# Nanobody variants against a bacterial metal-dependent hydrolase

A histidine that opens an HEXXH motif, a pattern typical of metal-binding enzymes, marks the site on this bacterial metal-dependent hydrolase. The binder is a 121-residue nanobody. All structures here are computed, and every verdict on binding comes from a prediction rather than a measurement.

Target sequence: MRTKRRKRLQTTDELKAAVGNWAAKIKARPKQIRVQRMGRKWASCSTNDRITFNSELFTQPYRFQEFVIVHELLHLKIPNHGKLFKSLLSAHLPEWKTITRRAALRLNERHTSSIR

Starting nanobody: QVQLVESGGGVVQPGRSLRLSCAASGFTDDDYMMGWYRQAPGKQRELVARILVDDGEANYADSVKGRFTISRDNSKNTMYLQMNSLKPEDTAVYYCAALSLFSLSMGYDHWGQGTQVTVSS

Structure prediction before any mutation:
């Protein structure tokens, strides 16, 4: 069951606070958090543990913002999407499939013109 | 690595049926959404139907509910779109697409080349 819980994160300071809270739960330690516009990704992680979040993420529902945060933090510990990554993601965000499916529907409305 | 190849398009009269196939290769796990999209001339591409590979859960655009059925043969890595009761407004190029549930891409990761479906009276 999906219930509305929180307003979406609207500022860089709010995003960084949410990242800090999740980082403590996951026991992950990003070296730097940045926010900037990105053309094709919601976030990325550099080889030196800098996580960059797309500023478009502020337009997304809170649950999707959480998914992106948890996803990037898990990559600090686990470099691929193998069984361990999936197990930890499911433990922290059991609804992630529903969250990502809904995001995919919204995304198609905005990005389907890029057929290559 | 991942490749998607559509087939089954053609020209049919309204009320008839077609079945589209999407042969997929190069997948390394089952954590994908796969789907059919269509684009008519002068229109934006739109979702038709999608399916979660791991458990078979499917979703449809309102315009095709009750007429179209998406399915997947896990043993052959092939996705299908059964299109019944076709209407002229279903005329479009149909694309097979795949999105990793773990990708943070703002668009689908992989697309086929498209197959034309024309419904004319």
């Amino acid at each position: 069951m999906r219930t509305k819980r929180r307003k979406r994160l609207q500022t860089t300071d709010e995003l960084k606070a949410a990242v800090g809270n999740w980082a403590a739960k996951i026991k992950a330690r990003p070296k730097q958090i940045r926010v900037q516009r990105m053309g094709r990704k919601w976030a990325s992680c550099s080889t030196n543990d800098r996580i960059t979040f797309n500023s478009e993420l502020f337009t997304q529902p809170y649950r999707f913002q959480e998914f992106v945060i948890v996803h990037e933090l898990l990559h600090l510990k686990i470099p691929n999407h193998g069984k361990l990554f999936k197990s930890l993601l499911s433990a922290h965000l059991p609804e992630w499939k529903t969250i990502t499916r809904r995001a995919a529907l919204r995304l198609n409305e905005r990005h389907t013109s890029s057929i290559r | 690595q991942v490749q998607l190849v559509e087939s089954g398009g053609g020209v049919v009269q309204p009320g008839r049926s077609l079945r589209l196939s999407c042969a997929a290769s190069g997948f390394t796990d089952d954590d994908y959404m796969m789907g059919w999209y269509r684009q008519a001339p002068g229109k934006q591409r739109e979702l038709v139907a999608r399916i979660l590979v791991d458990d078979g859960e499917a979703n449809y655009a309102d315009s095709v509910k009750g007429r179209f059925t998406i399915s997947r043969d896990n043993s052959k890595n092939t996705m299908y779109l059964q299109m019944n009761s076709l209407k002229p407004e279903d005329t479009a190029v149909y694309y097979c697409a795949a999105l990793s549930l773990f990708s943070l891409s703002m668009g689908y990761d992989h697309w086929g080349q498209g197959t034309q479906v024309t419904v004319s009276s």

Numbering runs sequentially along each chain, with no antibody scheme applied. At the start, the binder's CDR3 lies against that histidine, target H71, while CDR1 and CDR2 face target K86, K97 and R101. Each step makes swaps in the parent, the best binder so far.

Step 1. With E to D at position 57, L to Y at position 104 and Y to L at position 108, predicted binding is far worse than the parent's. Binder position 57 keeps its salt bridge to target R101, and position 108 still rests on target N108. In CDR3, Y104 gains a hydrogen bond to target H71 but loses leucine's packing on A43 and F67. The ring may fit poorly, though the swaps are not separated.

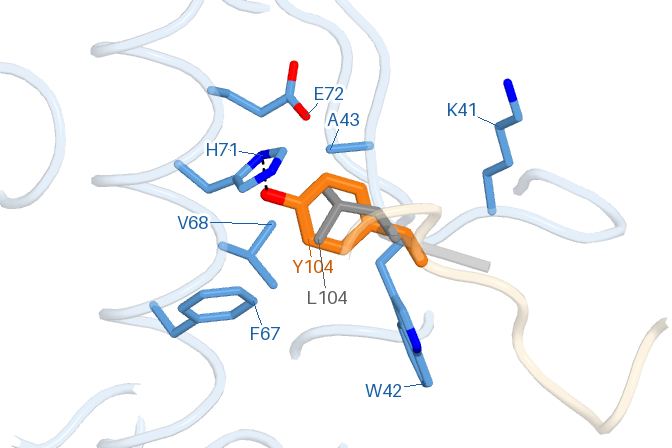
L to Y at position 104 near target A43, F67 and H71, with the old side chain gray, the new one orange and target residues blue. The close-ups each come from a single predicted structure, whose polar contacts are dashed; the discussion ignores those that don't recur across predictions.

Step 2. When L to Q at position 99 and F to Y at position 102 enter the parent, modelled binding is essentially unchanged. Binder Q99 trades contact with target A104 for a hydrogen bond to N108, which loses its bond to binder Y37. Binder Y102 packs where phenylalanine did, although its backbone no longer bonds to target H81. The parent stays.

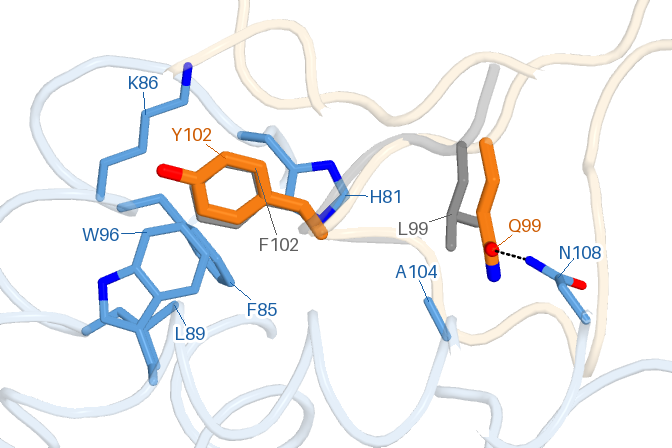
F to Y at position 102 and L to Q at position 99, with target H81, W96, A104 and N108.

Step 3. Together, M to V at position 33 and F to L at position 102 seem to enhance predicted affinity. In CDR1, V33 touches target A104 instead of R101. Binder L102 gives up target F85 and L89 but reaches F67, and binder S103 gains a backbone hydrogen bond to target K41. Smaller side chains may let the loops settle better. Both swaps carry forward.

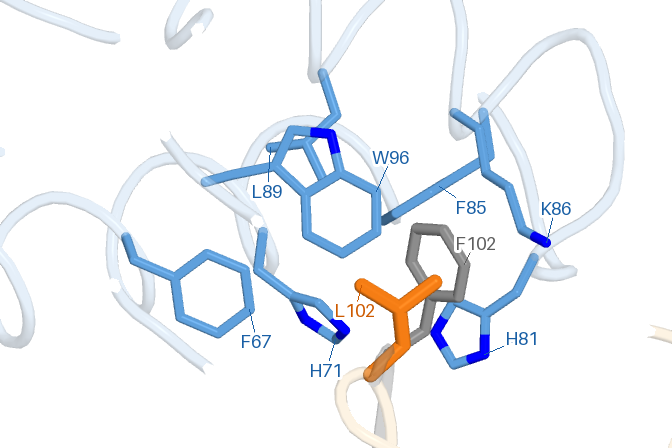
F to L at position 102 among target F67, H81, F85, L89 and W96.

Step 4. The variant with L to I at position 52, N to S at position 59 and Y to W at position 108 is expected to gain affinity. In CDR2, I52 stays against target R101 and S59 has no lasting contact. Binder W108 only grazes target R40, whereas tyrosine lay on L107. Framework L47 picks up target N108, but the contacts hardly explain the gain. This becomes the parent.

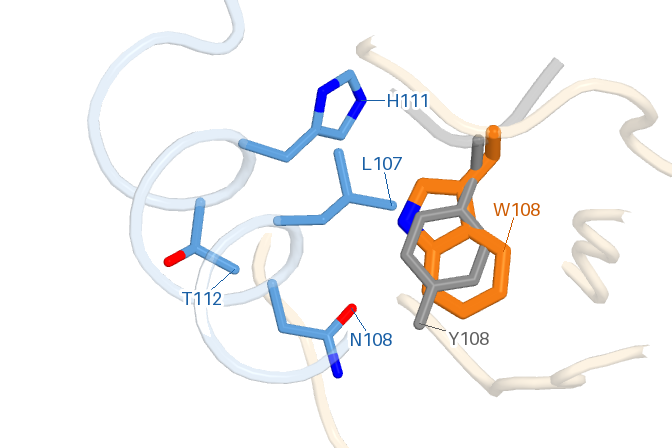
Y to W at position 108 near target L107, N108, H111 and T112.

Step 5. After D to E at position 29, V to Y at position 33 and W to Q at position 108, computed binding is far worse than the parent's. Binder E29 moves to target H81, and the salt bridges from positions 29 and 31 to target K86 both disappear. Binder Y33 adds contact with target R101, while Q108 holds nothing steadily. The lost charge pairing is a plausible cause.

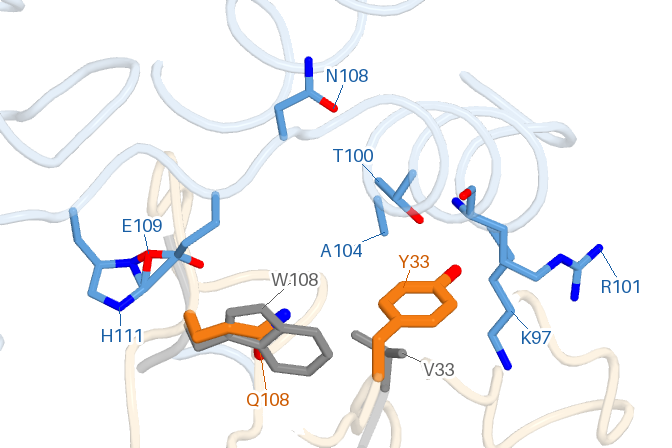
V to Y at position 33 and W to Q at position 108, with target R101, A104 and N108.

Step 6. Introducing L to K at position 99 improves predicted binding. This CDR3 residue leans on target L107 both before and after. Elsewhere, binder L104 gains target A43, while L102 loses a backbone bond to target H81 and M106 leaves target E56. Lysine's long carbon chain may preserve the packing while its charge stays in water, but the contacts give no clear reason for the improvement. The swap is kept.

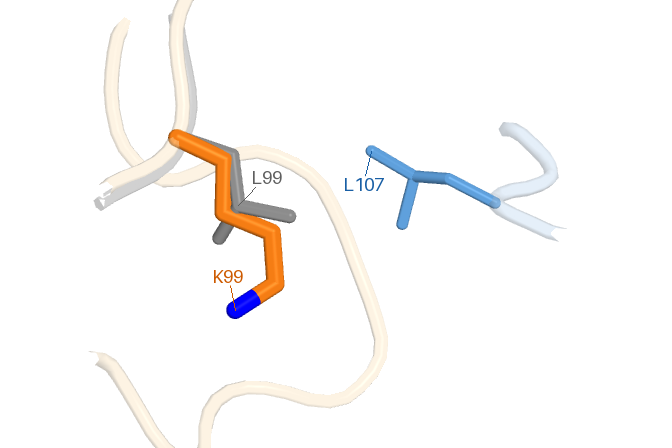
L to K at position 99 beside target L107.

Step 7. I to L at position 52 seems to leave modelled affinity intact. Either isomer lies against target R101, so branching appears to matter little here. Binder R50 loses a hydrogen bond to the backbone of target A104, and binder D54 its salt bridge to target K97, without evident cost. The parent retains I52.

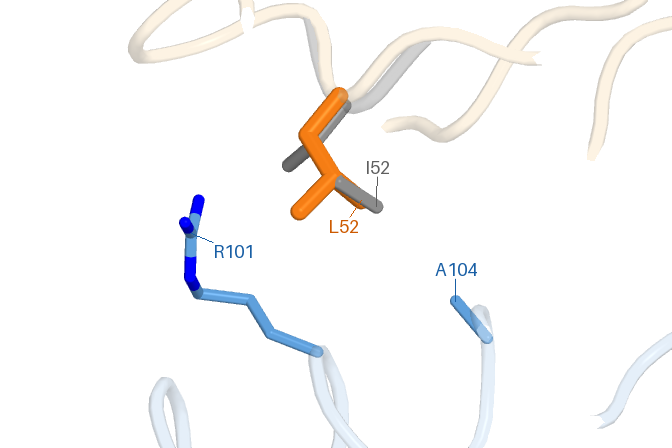
I to L at position 52 beside target R101 and A104.

Step 8. The variant with D to Y at position 29, S to Y at position 105 and W to N at position 108 is predicted to lose affinity. Binder Y29 cannot make the salt bridge to target K86, and binder N108 surrenders most of tryptophan's packing, which in this parent covers target L107 and T112. Binder Y105 settles on target R40 and K41, apparently without making up the difference.

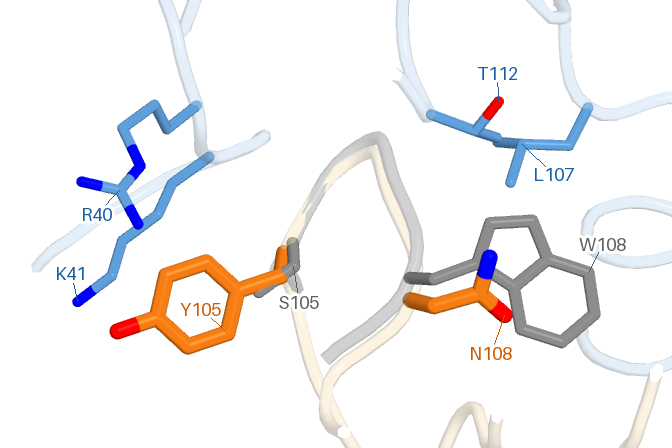
S to Y at position 105 and W to N at position 108, with target R40, K41, L107 and T112.

Step 9. With D to N at position 30, I to L at position 52 and W to Y at position 108, computed binding is on par with the parent's. Binder position 30 has no stable partner either way, L52 touches target R101 and L105, and Y108 still covers target L107. A smaller aromatic ring seems adequate, but the swaps are not kept.

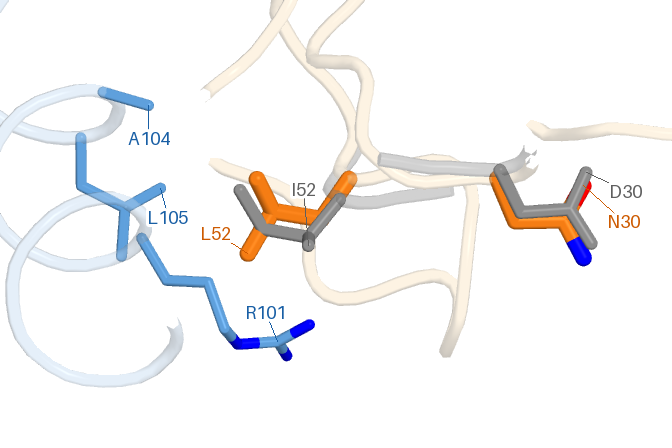
I to L at position 52 and D to N at position 30, with target R101, A104 and L105.

Step 10. When S to N at position 59 is introduced, predicted binding barely moves. Both small polar residues only brush target L105, which suggests a peripheral position. Salt bridges from binder D54 to target K97 and binder D55 to target R101 drop out with no apparent penalty. The parent stays.

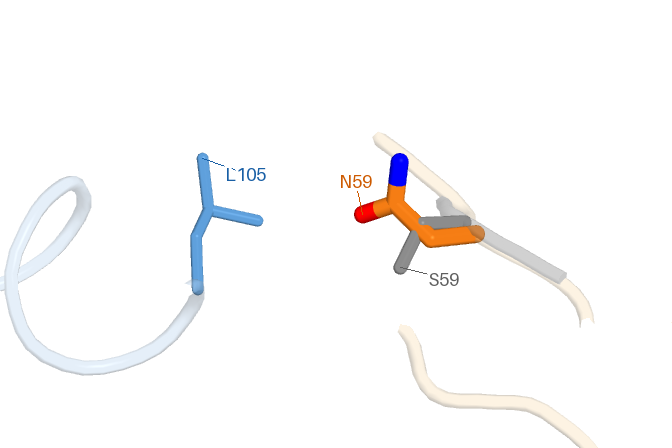
S to N at position 59 near target L105.

Step 11. D to T at position 54 with L to D at position 104 seems to diminish modelled affinity. Binder T54 loses the salt bridges to target K97 and R101. Binder D104 keeps the backbone pairing with target W42, but abandons A43, F67, V68 and H71 and brings a negative charge close to E72. Lost packing, repulsion and lost charge pairs could all contribute.

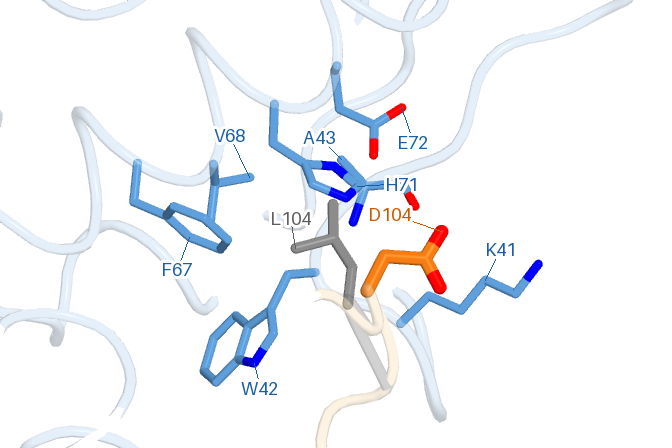
L to D at position 104 near target W42, F67, V68 and E72.

Step 12. The variant with L to F at position 102, M to H at position 106 and G to L at position 107 is expected to lose a great deal of affinity. Binder F102 regains target F85 and L89 but leaves F67. Binder H106 shifts from target H111 toward G39, and the new leucine meets target R40 and H111. Contacts remain plentiful and do not explain the drop, though replacing glycine may strain CDR3.

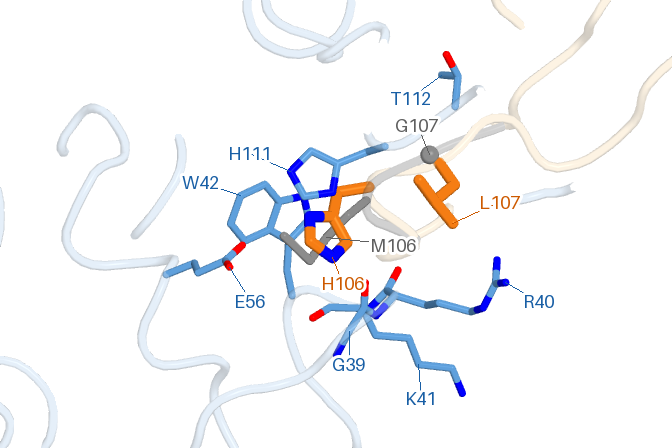
M to H at position 106 and G to L at position 107, with target G39, R40, W42 and H111.

Step 13. After M to L at position 106, W to F at position 108 and D to S at position 109, predicted binding matches the parent's. Binder L106 preserves the backbone pairing with target R40 and the packing along R40 to W42. Binder F108 stays on target L107, and binder position 109 remains unengaged. Similar nonpolar side chains seem to serve equally well, and the parent stands.

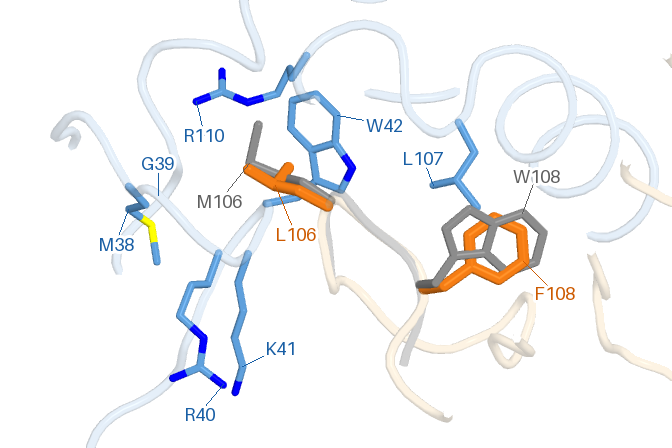
M to L at position 106 and W to F at position 108, with target R40, K41, W42 and L107.

Step 14. Putting L to I at position 104 into the parent leaves computed binding essentially unchanged. Isoleucine retains the backbone bond to target W42 and contact with A43, V68 and H71, exchanging F67 and E72 for K41. The pocket appears to accept either aliphatic shape. The parent keeps leucine.

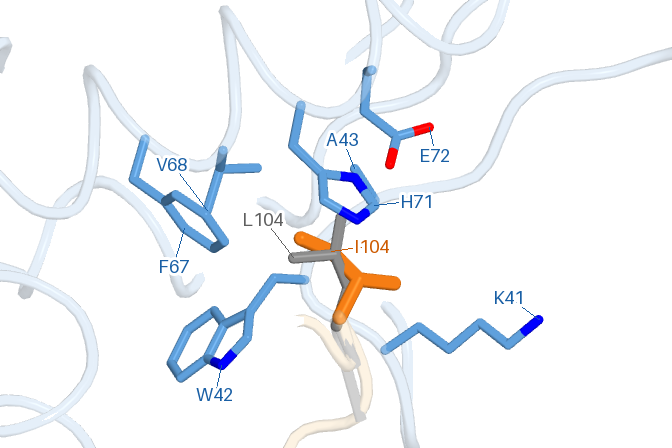
L to I at position 104 among target W42, A43, V68 and H71.

Step 15. D to Q at position 29, L to S at position 102 and S to W at position 105 together seem to diminish predicted affinity sharply. Binder S102 still touches target W96 but loses packing on F67, H81 and K86, and both CDR1 salt bridges to target K86 vanish. Binder W105 lies on target R40 and K41, which apparently cannot offset these losses.

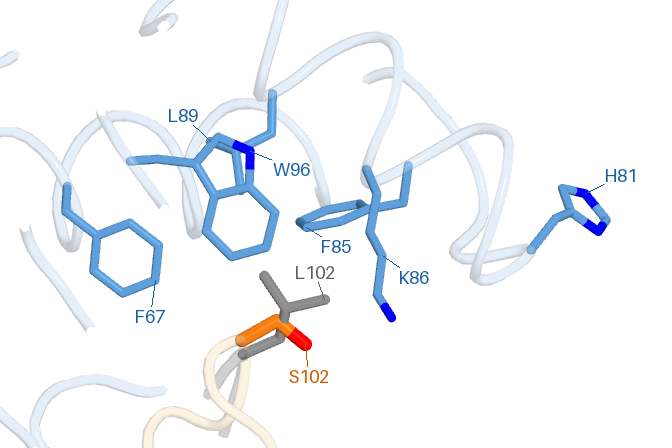
L to S at position 102 near target F67, H81, K86 and W96.

Step 16. The variant with V to Y at position 33, L to Q at position 101 and W to H at position 108 is predicted to lose much of its affinity. Binder Y33 forms hydrogen bonds to target T100 and R101, Q101 moves from target T100 to W96, and H108 stays on target L107. As in step 5, binder D31 loses its bridge to target K86, so a bulky residue at position 33 may displace CDR1.

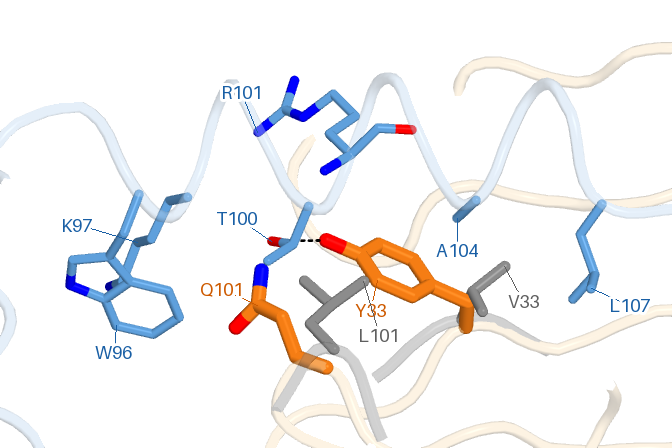
V to Y at position 33 and L to Q at position 101, with target W96, T100, R101 and A104.

Step 17. With L to K at position 104, modelled binding is far worse than the parent's. Lysine keeps the backbone bond to target W42 and forms a salt bridge with E72, but loses the packing on A43, F67, V68 and H71. Binder D29 and D31 also lose their salt bridges to target K86. The new charge pair seems a poor substitute for filling a largely nonpolar pocket.

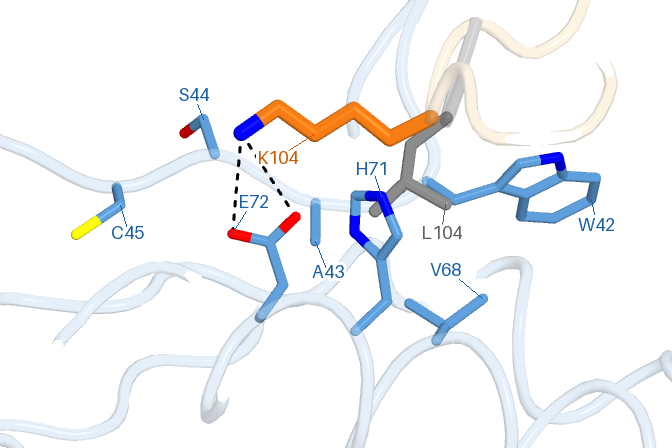
L to K at position 104 near target W42, V68, H71 and E72.

The best design overall is the one from step 6, predicted to bind far better than the start, with a confidently modelled interface. It carries V33, I52, S59, K99, L102 and W108.

Final nanobody: QVQLVESGGGVVQPGRSLRLSCAASGFTDDDYVMGWYRQAPGKQRELVARIIVDDGEASYADSVKGRFTISRDNSKNTMYLQMNSLKPEDTAVYYCAAKSLLSLSMGWDHWGQGTQVTVSS

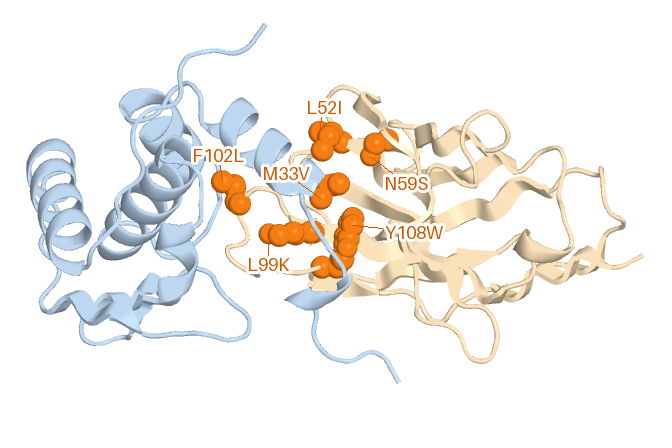
The final complex, with the target pale blue, the binder pale orange and side chains that differ from the start as orange spheres.

The predictions favor a binder whose CDR3 carries the interface through nonpolar packing and backbone pairing with target R40 and W42. The clearest preference is leucine or isoleucine at binder position 104, against target A43, V68 and H71. Lysine also beats leucine at position 99, for reasons that remain unclear. Evidence from combined swaps supports leucine at 102, methionine or leucine at 106, an aromatic ring at 108 and valine at 33. Aspartates at 29 and 31 suit target K86, whereas individual CDR2 salt bridges seem dispensable and positions 52 and 59 accept conservative swaps.

The predictions disfavor a charge at binder position 104, even one that pairs with target E72. Tyrosine at 33 or 104, serine at 102, and replacement of binder D29 or G107 also look worth avoiding, though each appears only alongside other swaps.